# Fitting a nanobody to a Bacillales DUF1871 protein

How can a binder cover greasy side chains that lie among negative charges? This site on a DUF1871 domain-containing protein from Bacillales mixes leucines, prolines and aromatic rings, which favor burial, with acidic groups that are costly to strip of water.

Target sequence: MEEYILVKSIIDEWDPIGLLGLGCPDDEYLPEIRDIVALLPHAKSVDELALRIRQVFIKWFEEFLSIEKCYPVALKIWEAAKKT

Starting nanobody: QVQLQESGGGLVQPGGSLRLSCAASGFTSGTIRLSWVRQAPGEGREWVSYIRVKSGYTYYARSVKGRFTIARDNVKNTLYLLMDSLKSDDTAVYYCARITYDYELGKPYIHWGQGTQVTVSS

The two are predicted to dock like this:
Amino acid sequence: MEEYILVKSIIDEWDPIGLLGLGCPDDEYLPEIRDIVALLPHAKSVDELALRIRQVFIKWFEEFLSIEKCYPVALKIWEAAKKT
Amino acid sequence: QVQLQESGGGLVQPGGSLRLSCAASGFTSGTIRLSWVRQAPGEGREWVSYIRVKSGYTYYARSVKGRFTIARDNVKNTLYLLMDSLKSDDTAVYYCARITYDYELGKPYIHWGQGTQVTVSS
């Protein structure tokens, strides 16, 4: 639950599809956030985490994001997870 | 041009049921989400329910969860909202909203229907 809140704050701030900026519900990215939390202990590098974040968004949405767009958010999640 | 037409609204007593429909015509490519949004008099708009086109993931506002059901018919290109156990607080204009994504601009866009009035009153 604590990891969920951490990842949610980072993903929502990023708003990669722009849906929160449109005023969509604050739990818009719930399925993506849950998948990211579940995969986080298994990612072996920031690069792998960025790739897996992109794959999560392809699963639940369309292919909107490049790996380059996913890298900064992956780094934020990676660094935050190390502190916990 | 996307054309969205809601129907099925009306006057119903508390505890009653209604089925809203939203027929879509025109351009449908790029659609990522189909939604119902309501606006009560003097209030802001509230997202009632949505369904994501690719995954089928559904959302319900806490105020309607367990009472309302979103469904779609891909053959008829029609979105439904089944409303049971209606309360006076459900009185509002209900809008169908379709979200498309523009890959060139990297942004989503909302296309609104005309709205259908639902009134729950004794």
């Amino acid at each position: 639950m604590e990891e969920y809140i951490l990842v949610k704050s980072i993903i929502d701030e990023w708003d990669p599809i722009g849906l929160l900026g449109l005023g969509c519900p604050d739990d818009e990215y719930l399925p993506e956030i849950r998948d990211i939390v579940a995969l986080l202990p298994h990612a072996k590098s920031v690069d792998e985490l960025a790739l897996r974040i992109r794959q999560v968004f392809i699963k639940w949405f369309e292919e909107f994001l490049s790996i380059e767009k996913c890298y900064p958010v992956a780094l934020k999640i990676w660094e935050a997870a190390k502190k916990t | 041009q996307v054309q969205l037409q809601e129907s099925g609204g009306g006057l119903v007593q508390p505890g009653g049921s209604l089925r809203l429909s939203c027929a879509a015509s025109g351009f449908t490519s790029g659609t990522i989400r189909l939604s119902w949004v309501r606006q009560a008099p003097g209030e802001g708009r509230e997202w009632v329910s949505y369904i994501r086109v690719k995954s089928g993931y559904t959302y319900y506002a806490r105020s309607v969860k367990g009472r309302f059901t979103i469904a779609r018919d891909n053959v008829k290109n029609t979105l439904y909202l089944l409303m049971d156990s209606l309360k006076s607080d459900d009185t509002a204009v209900y809008y169908c909203a379709r979200i498309t994504y523009d890959y060139e601009l990297g942004k989503p866009y909302i296309h609104w229907g005309q709205g259908t009035q639902v009134t729950v009153s004794s």

All structures and binding effects here are computed, not measured. Residues are numbered sequentially along each chain, not by an antibody scheme, and belong to the nanobody unless marked as the target's. Each step is compared with the reference, the best design so far.

## 1. Ile32 to Met and Ile110 to Met

Ile32 in CDR1 touches target Phe61 and Phe64, and Ile110 in CDR3 touches target Leu22. Can both become Met without losing binding?

Prediction: No, binding likely drops sharply. No reliable bound structure emerges. Flexible methionine may fit less well than branched isoleucine at either position.

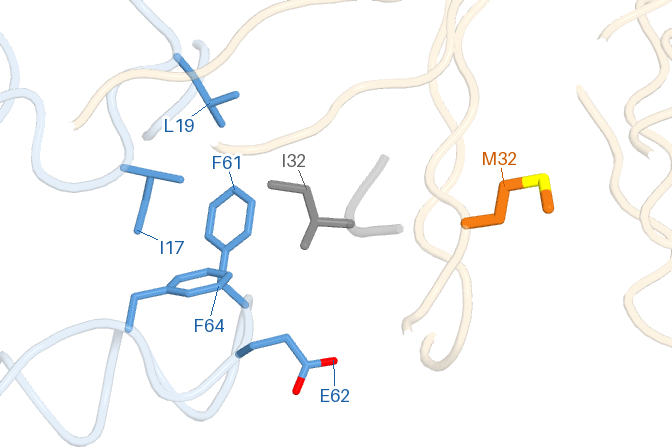
Ile32 to Met, overlaid on the reference pose, with the old side chain gray, the new one orange and target residues, including Phe61 and Phe64, blue. Throughout, dashed lines are the polar contacts of just the one model drawn; only those that persist from model to model count as bonds in the text.

## 2. Ser55 to Leu

Ser55 in CDR2 rests against target Trp60. Is Leu here an improvement on the reference?

Prediction: No, it is a setback. Leu55 keeps that contact, and both it and Lys54 now reach target Lys59. These added contacts do not explain the decline.

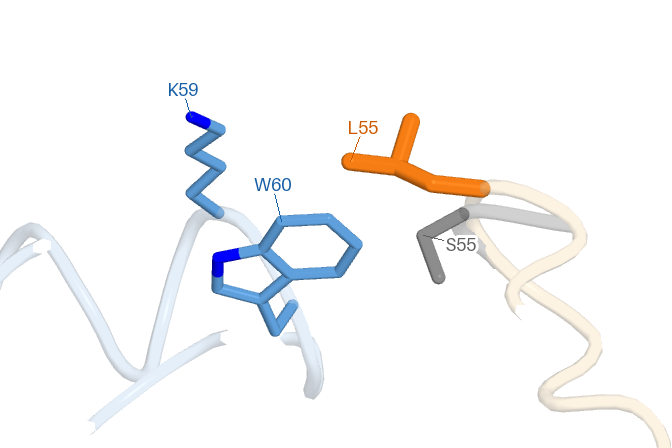
Ser55 to Leu, beside target Lys59 and Trp60.

## 3. Tyr50 to Pro and Tyr101 to Phe

Tyr50 in CDR2 meets target Pro25 and Glu28, while Tyr101 in CDR3 meets target Ile17 and Phe64. In which direction do Pro50 and Phe101 push binding?

Prediction: Nowhere much, so the reference stays. Pro50 makes no consistent contact, and Phe101 keeps only target Ile17. Tyr59 trades target Pro25 and Asp27 for a hydrogen bond to target Glu28, which may offset the losses.

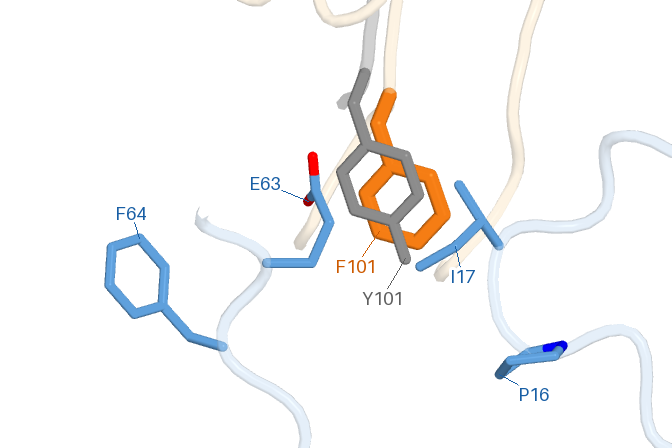
Tyr101 to Phe, near target Ile17 and Phe64.

## 4. Arg33 to Asn

Arg33 in CDR1 forms a salt bridge with target Glu28. Can Asn replace it safely?

Prediction: No, binding likely falls steeply. The nanobody has no dependable placement. Short, neutral asparagine cannot form the bridge, though that need not be the cause.

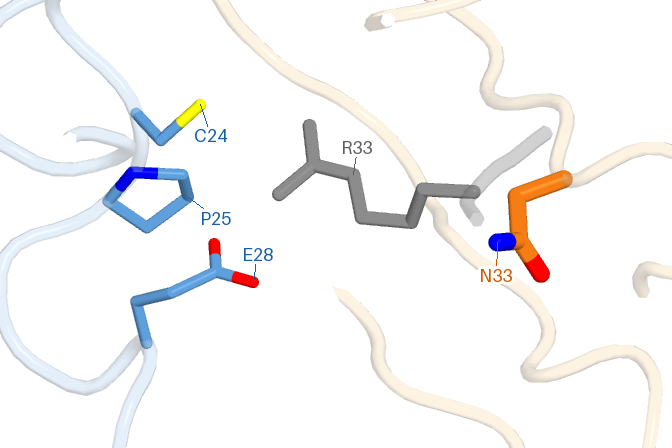
Arg33 to Asn, overlaid on the reference pose near target Pro25 and Glu28.

## 5. Ser55 to Gln and Tyr57 to Ile

Both CDR2 residues touch target Trp60, and Tyr57 also covers target Pro31. Do Gln55 and Ile57 improve on the reference?

Prediction: No, they are a large setback. The bound arrangement becomes uncertain. Aromatic rings sit well against proline, so losing Tyr57 may matter, but the changes cannot be separated.

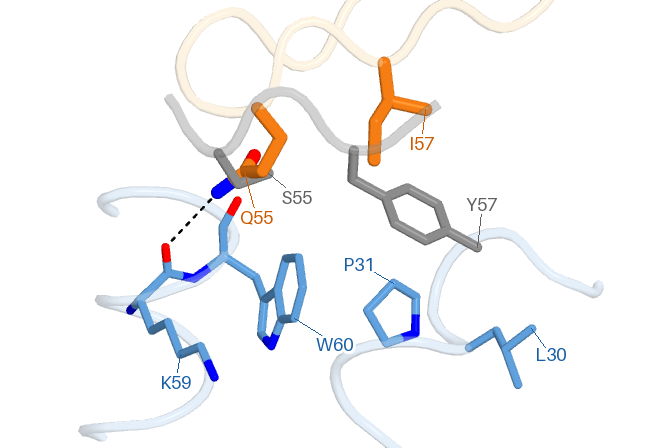
Ser55 to Gln and Tyr57 to Ile, with target Pro31 and Trp60.

## 6. Arg33 to Glu

Arg33 pairs with target Glu28. Which way does reversing its charge with Glu push binding?

Prediction: Upward, and Glu33 enters the reference. It sits near the like charge of target Glu28, and framework Trp47 loses its hydrogen bond to the backbone of target Gly23. Both look unfavorable, so the contacts leave this gain unexplained.

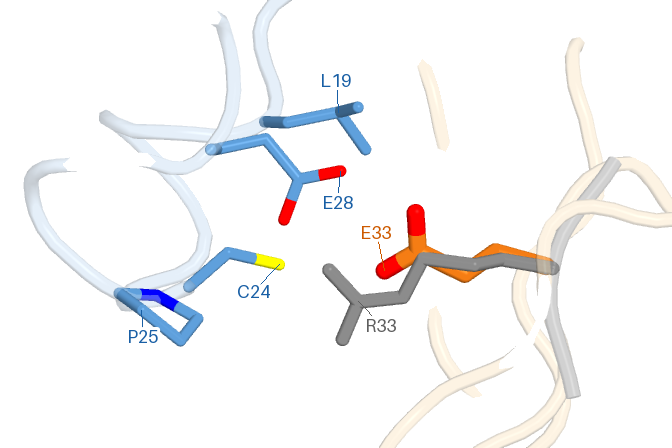
Arg33 to Glu, near target Leu19, Cys24 and Glu28.

## 7. Pro108 to Ala and Tyr109 to Glu

In CDR3, Pro108 lies against target Ile17, Gly18 and Leu22, while Tyr109 only grazes that leucine. Can they become Ala and Glu without losing binding?

Prediction: Yes, binding should improve, and both changes are kept. Ala108 touches target Ile17 and forms a backbone-to-backbone hydrogen bond with it. Glu109 stays peripheral, and Ile32 gains contact with target Phe61. Alanine has the backbone NH that proline lacks, a plausible advantage, although Glu109 may contribute.

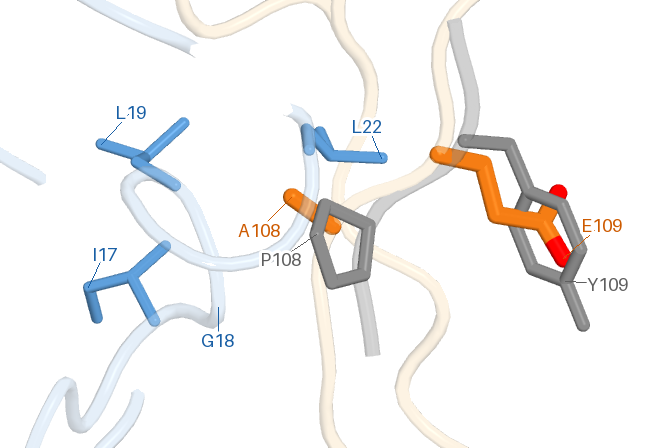
Pro108 to Ala and Tyr109 to Glu, with target Ile17, Gly18 and Leu22.

## 8. Arg52 to Tyr

Arg52 in CDR2 forms salt bridges with target Glu28 and Glu32, hydrogen-bonds to the former's backbone and touches target Phe61. Is Tyr an improvement?

Prediction: No, it binds less well. Tyr52 keeps the hydrogen bond and meets target Pro31, Trp60 and Phe61, while Lys54 loses its bond to that phenylalanine's backbone. Extra packing apparently cannot replace the salt bridges.

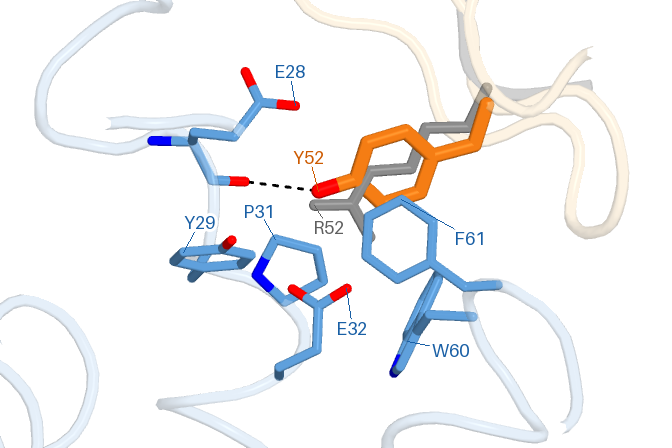
Arg52 to Tyr, among target Glu28, Glu32, Trp60 and Phe61.

## 9. Arg52 to Ser and Tyr57 to Asn

Arg52 bridges target Glu28 and Glu32, and Tyr57 covers target Pro31 and Trp60. Where do Ser52 and Asn57 send binding?

Prediction: Far downward. No convincing complex forms in the model. These small polar residues probably supply neither the charge pairing nor the ring surface.

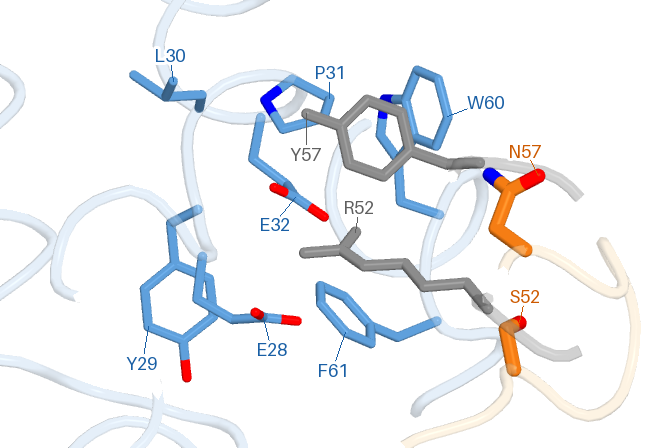
Arg52 to Ser and Tyr57 to Asn, with target Glu28, Pro31, Glu32 and Trp60.

## 10. Lys54 to Val and Tyr101 to Asp

Lys54 in CDR2 hydrogen-bonds to the backbone of target Ile58 and Phe61, and Tyr101 contacts target Ile17 and Phe64. Can Val54 and Asp101 preserve binding?

Prediction: No, binding likely drops greatly. Val54 touches target Phe61 and Glu62 without those bonds, and Asp101 lies near target Glu63. Ile32 loses its packing and Ala108 its backbone bond. Lost contacts and charge repulsion may both contribute.

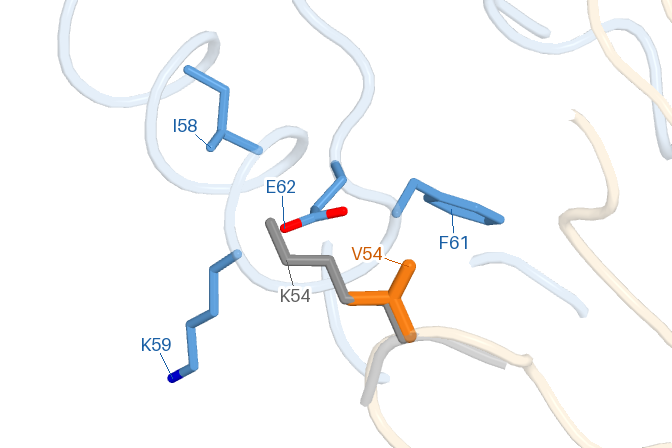
Lys54 to Val, near target Ile58, Phe61 and Glu62.

## 11. Glu33 to Met and Ala108 to Pro

Glu33 neighbors target Glu28, and Ala108 bonds to target Ile17. Does Met33 with Pro108 beat the reference?

Prediction: No, it falls far behind. Met33 reaches target Leu19 and Phe61, while Pro108 touches target Ile17 and Gly18 without the backbone bond. Trp47, Tyr50 and Ile99 each lose packing, suggesting a wider disturbance from either change or both.

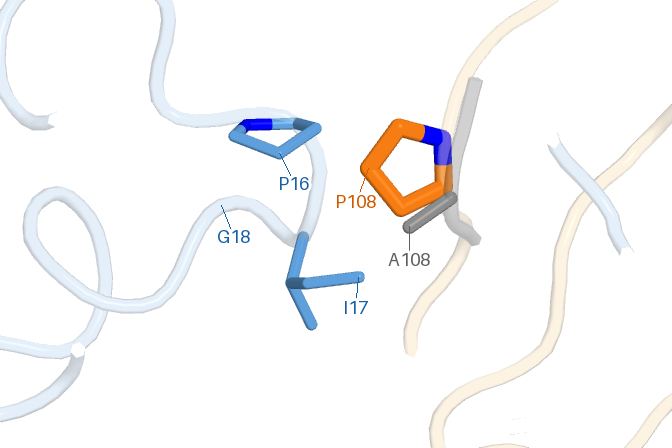
Ala108 to Pro, near target Ile17 and Gly18, with the reference overlaid on the new pose.

## 12. Ala108 to Ile

Ala108 sits against target Ile17. In which direction does the larger Ile push binding?

Prediction: Downward. Ile108 spreads over target Ile17, Gly18, Leu19 and Leu22, but the backbone bond disappears and Ile32 leaves target Phe61. Bulk probably keeps the backbones from pairing.

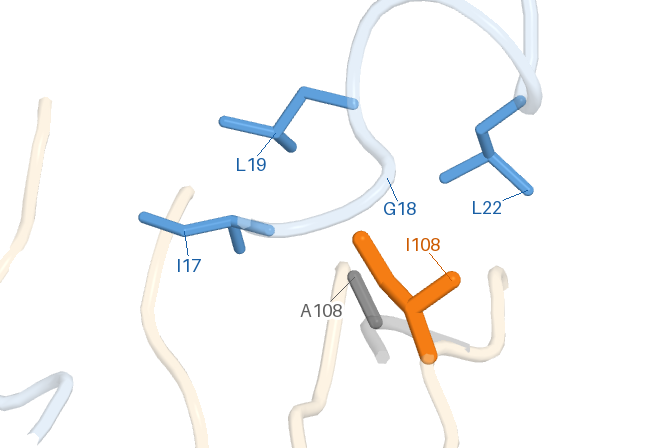
Ala108 to Ile, with target Ile17, Gly18, Leu19 and Leu22.

## 13. Ile99 to Asp

Ile99 in CDR3 nestles against target Leu19 and Leu22. Can it become Asp without cost?

Prediction: No, a large loss of binding is likely. The model finds no trustworthy binding mode, plausibly because leucines offer a buried carboxylate nothing in exchange for its water.

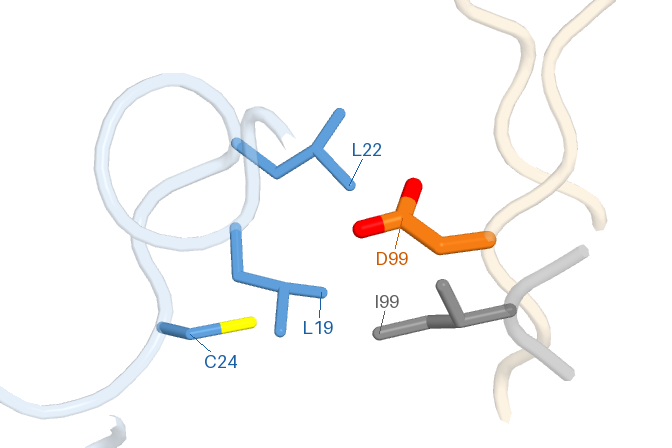
Ile99 to Asp, overlaid on the reference pose beside target Leu19 and Leu22.

## 14. Glu33 to Met

Glu33 lies close to target Glu28. Is Met an improvement when introduced alone?

Prediction: No, it is a major setback, even with Ala108 intact. Met33 again contacts target Leu19 and Phe61, while Ile99 loses the former and Lys54 its hydrogen bond to the latter. Methionine may compete with better interactions.

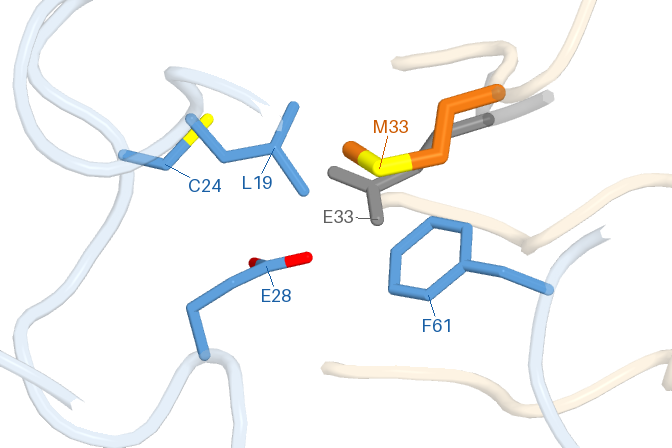
Glu33 to Met, near target Leu19, Glu28 and Phe61.

## 15. Ala108 to Met

Ala108 pairs its backbone with that of target Ile17. Which way does unbranched Met move binding?

Prediction: Steeply downward. Met108 touches target Ile17 without the bond, Tyr101 loses that same residue, and Ile110 loses target Leu22. As with isoleucine, size seems to disrupt the loop's fit.

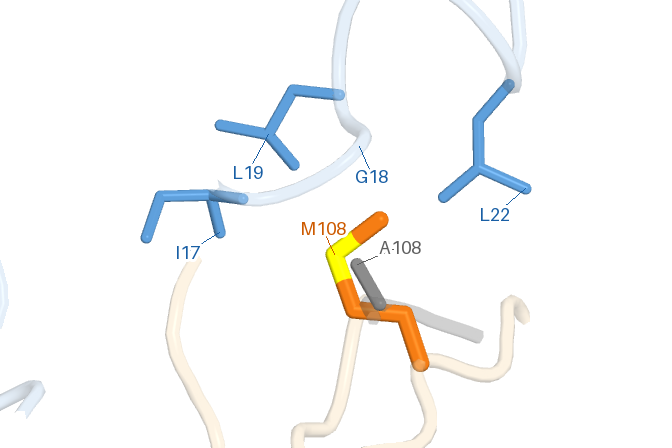
Ala108 to Met, near target Ile17 and Leu22.

## 16. Ser55 to Leu

Ser55 still touches target Trp60, but the reference now carries Glu33, Ala108 and Glu109. Is Leu an improvement in this setting?

Prediction: Yes, and it is carried forward. Leu55 contacts target Lys59 and Trp60, as in step 2. This time Lys54 hydrogen-bonds to the backbone of target Lys59 as well as touching it, which may explain the different outcome.

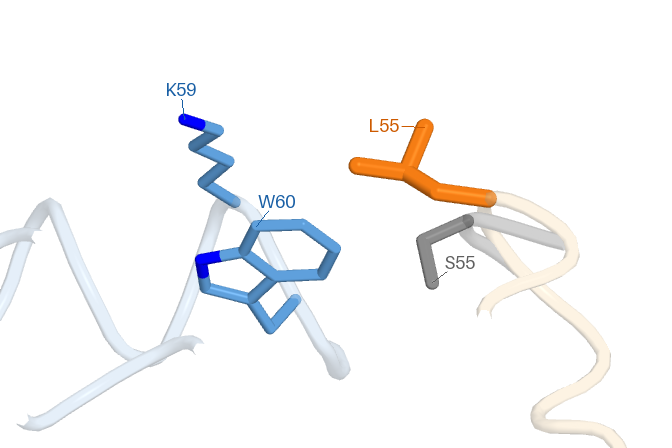
Ser55 to Leu, with target Lys59 and Trp60.

## 17. Ile110 to Val

Ile110 leans on target Leu22. Does trimming it to Val improve on the reference?

Prediction: No, it is much worse. Val110 still reaches target Leu22, but Ala108 loses its packing against target Ile17. The loop may shift, though the contacts hardly explain so large a decline.

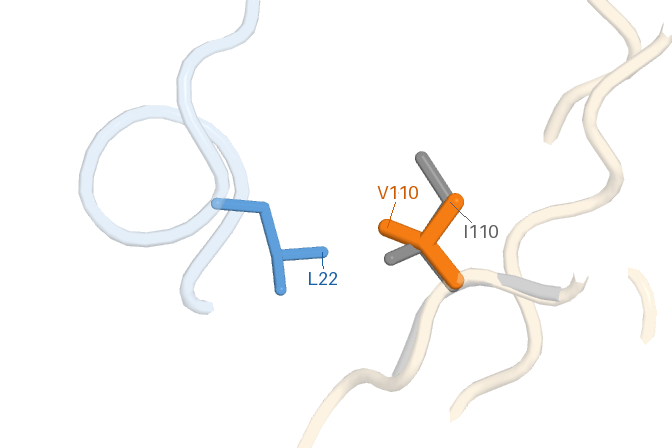
Ile110 to Val, beside target Leu22.

## 18. Glu33 to Arg and Glu109 to Phe

Glu33 is near target Glu28, and Glu109 just brushes target Leu22. In which direction do Arg33 and Phe109 push binding?

Prediction: Far downward. The salt bridge and the Trp47 hydrogen bond return, and Phe109 remains peripheral. Ala108, however, loses both its bond and its packing with target Ile17. That may outweigh the gains, but neither change can be singled out.

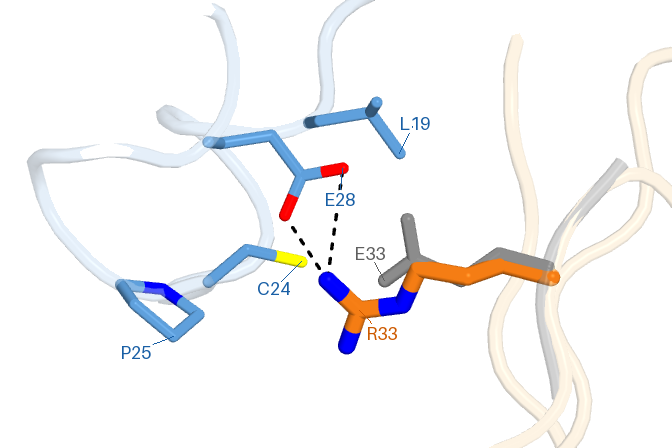
Glu33 to Arg, near target Cys24 and Glu28.

## What this target wants

The best design carries Arg33 to Glu, Ser55 to Leu, Pro108 to Ala and Tyr109 to Glu. It is predicted to bind far better than the start, with a confidently modelled interface.

Final nanobody: QVQLQESGGGLVQPGGSLRLSCAASGFTSGTIELSWVRQAPGEGREWVSYIRVKLGYTYYARSVKGRFTIARDNVKNTLYLLMDSLKSDDTAVYYCARITYDYELGKAEIHWGQGTQVTVSS

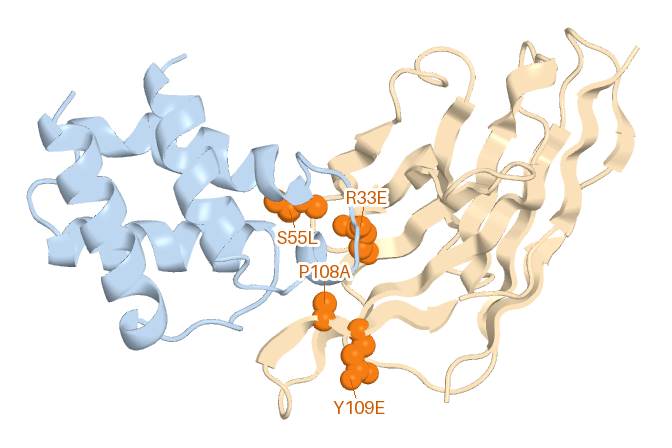
The final complex, with the target pale blue, the nanobody pale orange and the changed side chains as orange spheres.

The predictions favor hydrophobic cover for the target's greasy patches: Ile32 on target Phe61 and Phe64, Ile99 and Ile110 around target Leu22, and Tyr101 and Tyr103 on target Phe64. Aromatic Trp47, Tyr50 and Tyr59 surround target Pro25, and Tyr57 covers target Pro31.

They also favor specific polar anchors: Arg52 for target Glu28 and Glu32, Lys54 for the backbone of target Ile58, Lys59 and Phe61, and small Ala108 for backbone pairing with target Ile17. Glu is the preferred residue tried at 33, for unclear reasons. Leu55 helps only in the later background, and position 109 hardly meets the target.

The predictions argue against bulk at 108, Asp at 99, a shorter side chain at 110, Met or Asn at 33, and giving up the positive charge at 52. Extra packing is a poor trade here when it costs a salt bridge or a backbone hydrogen bond.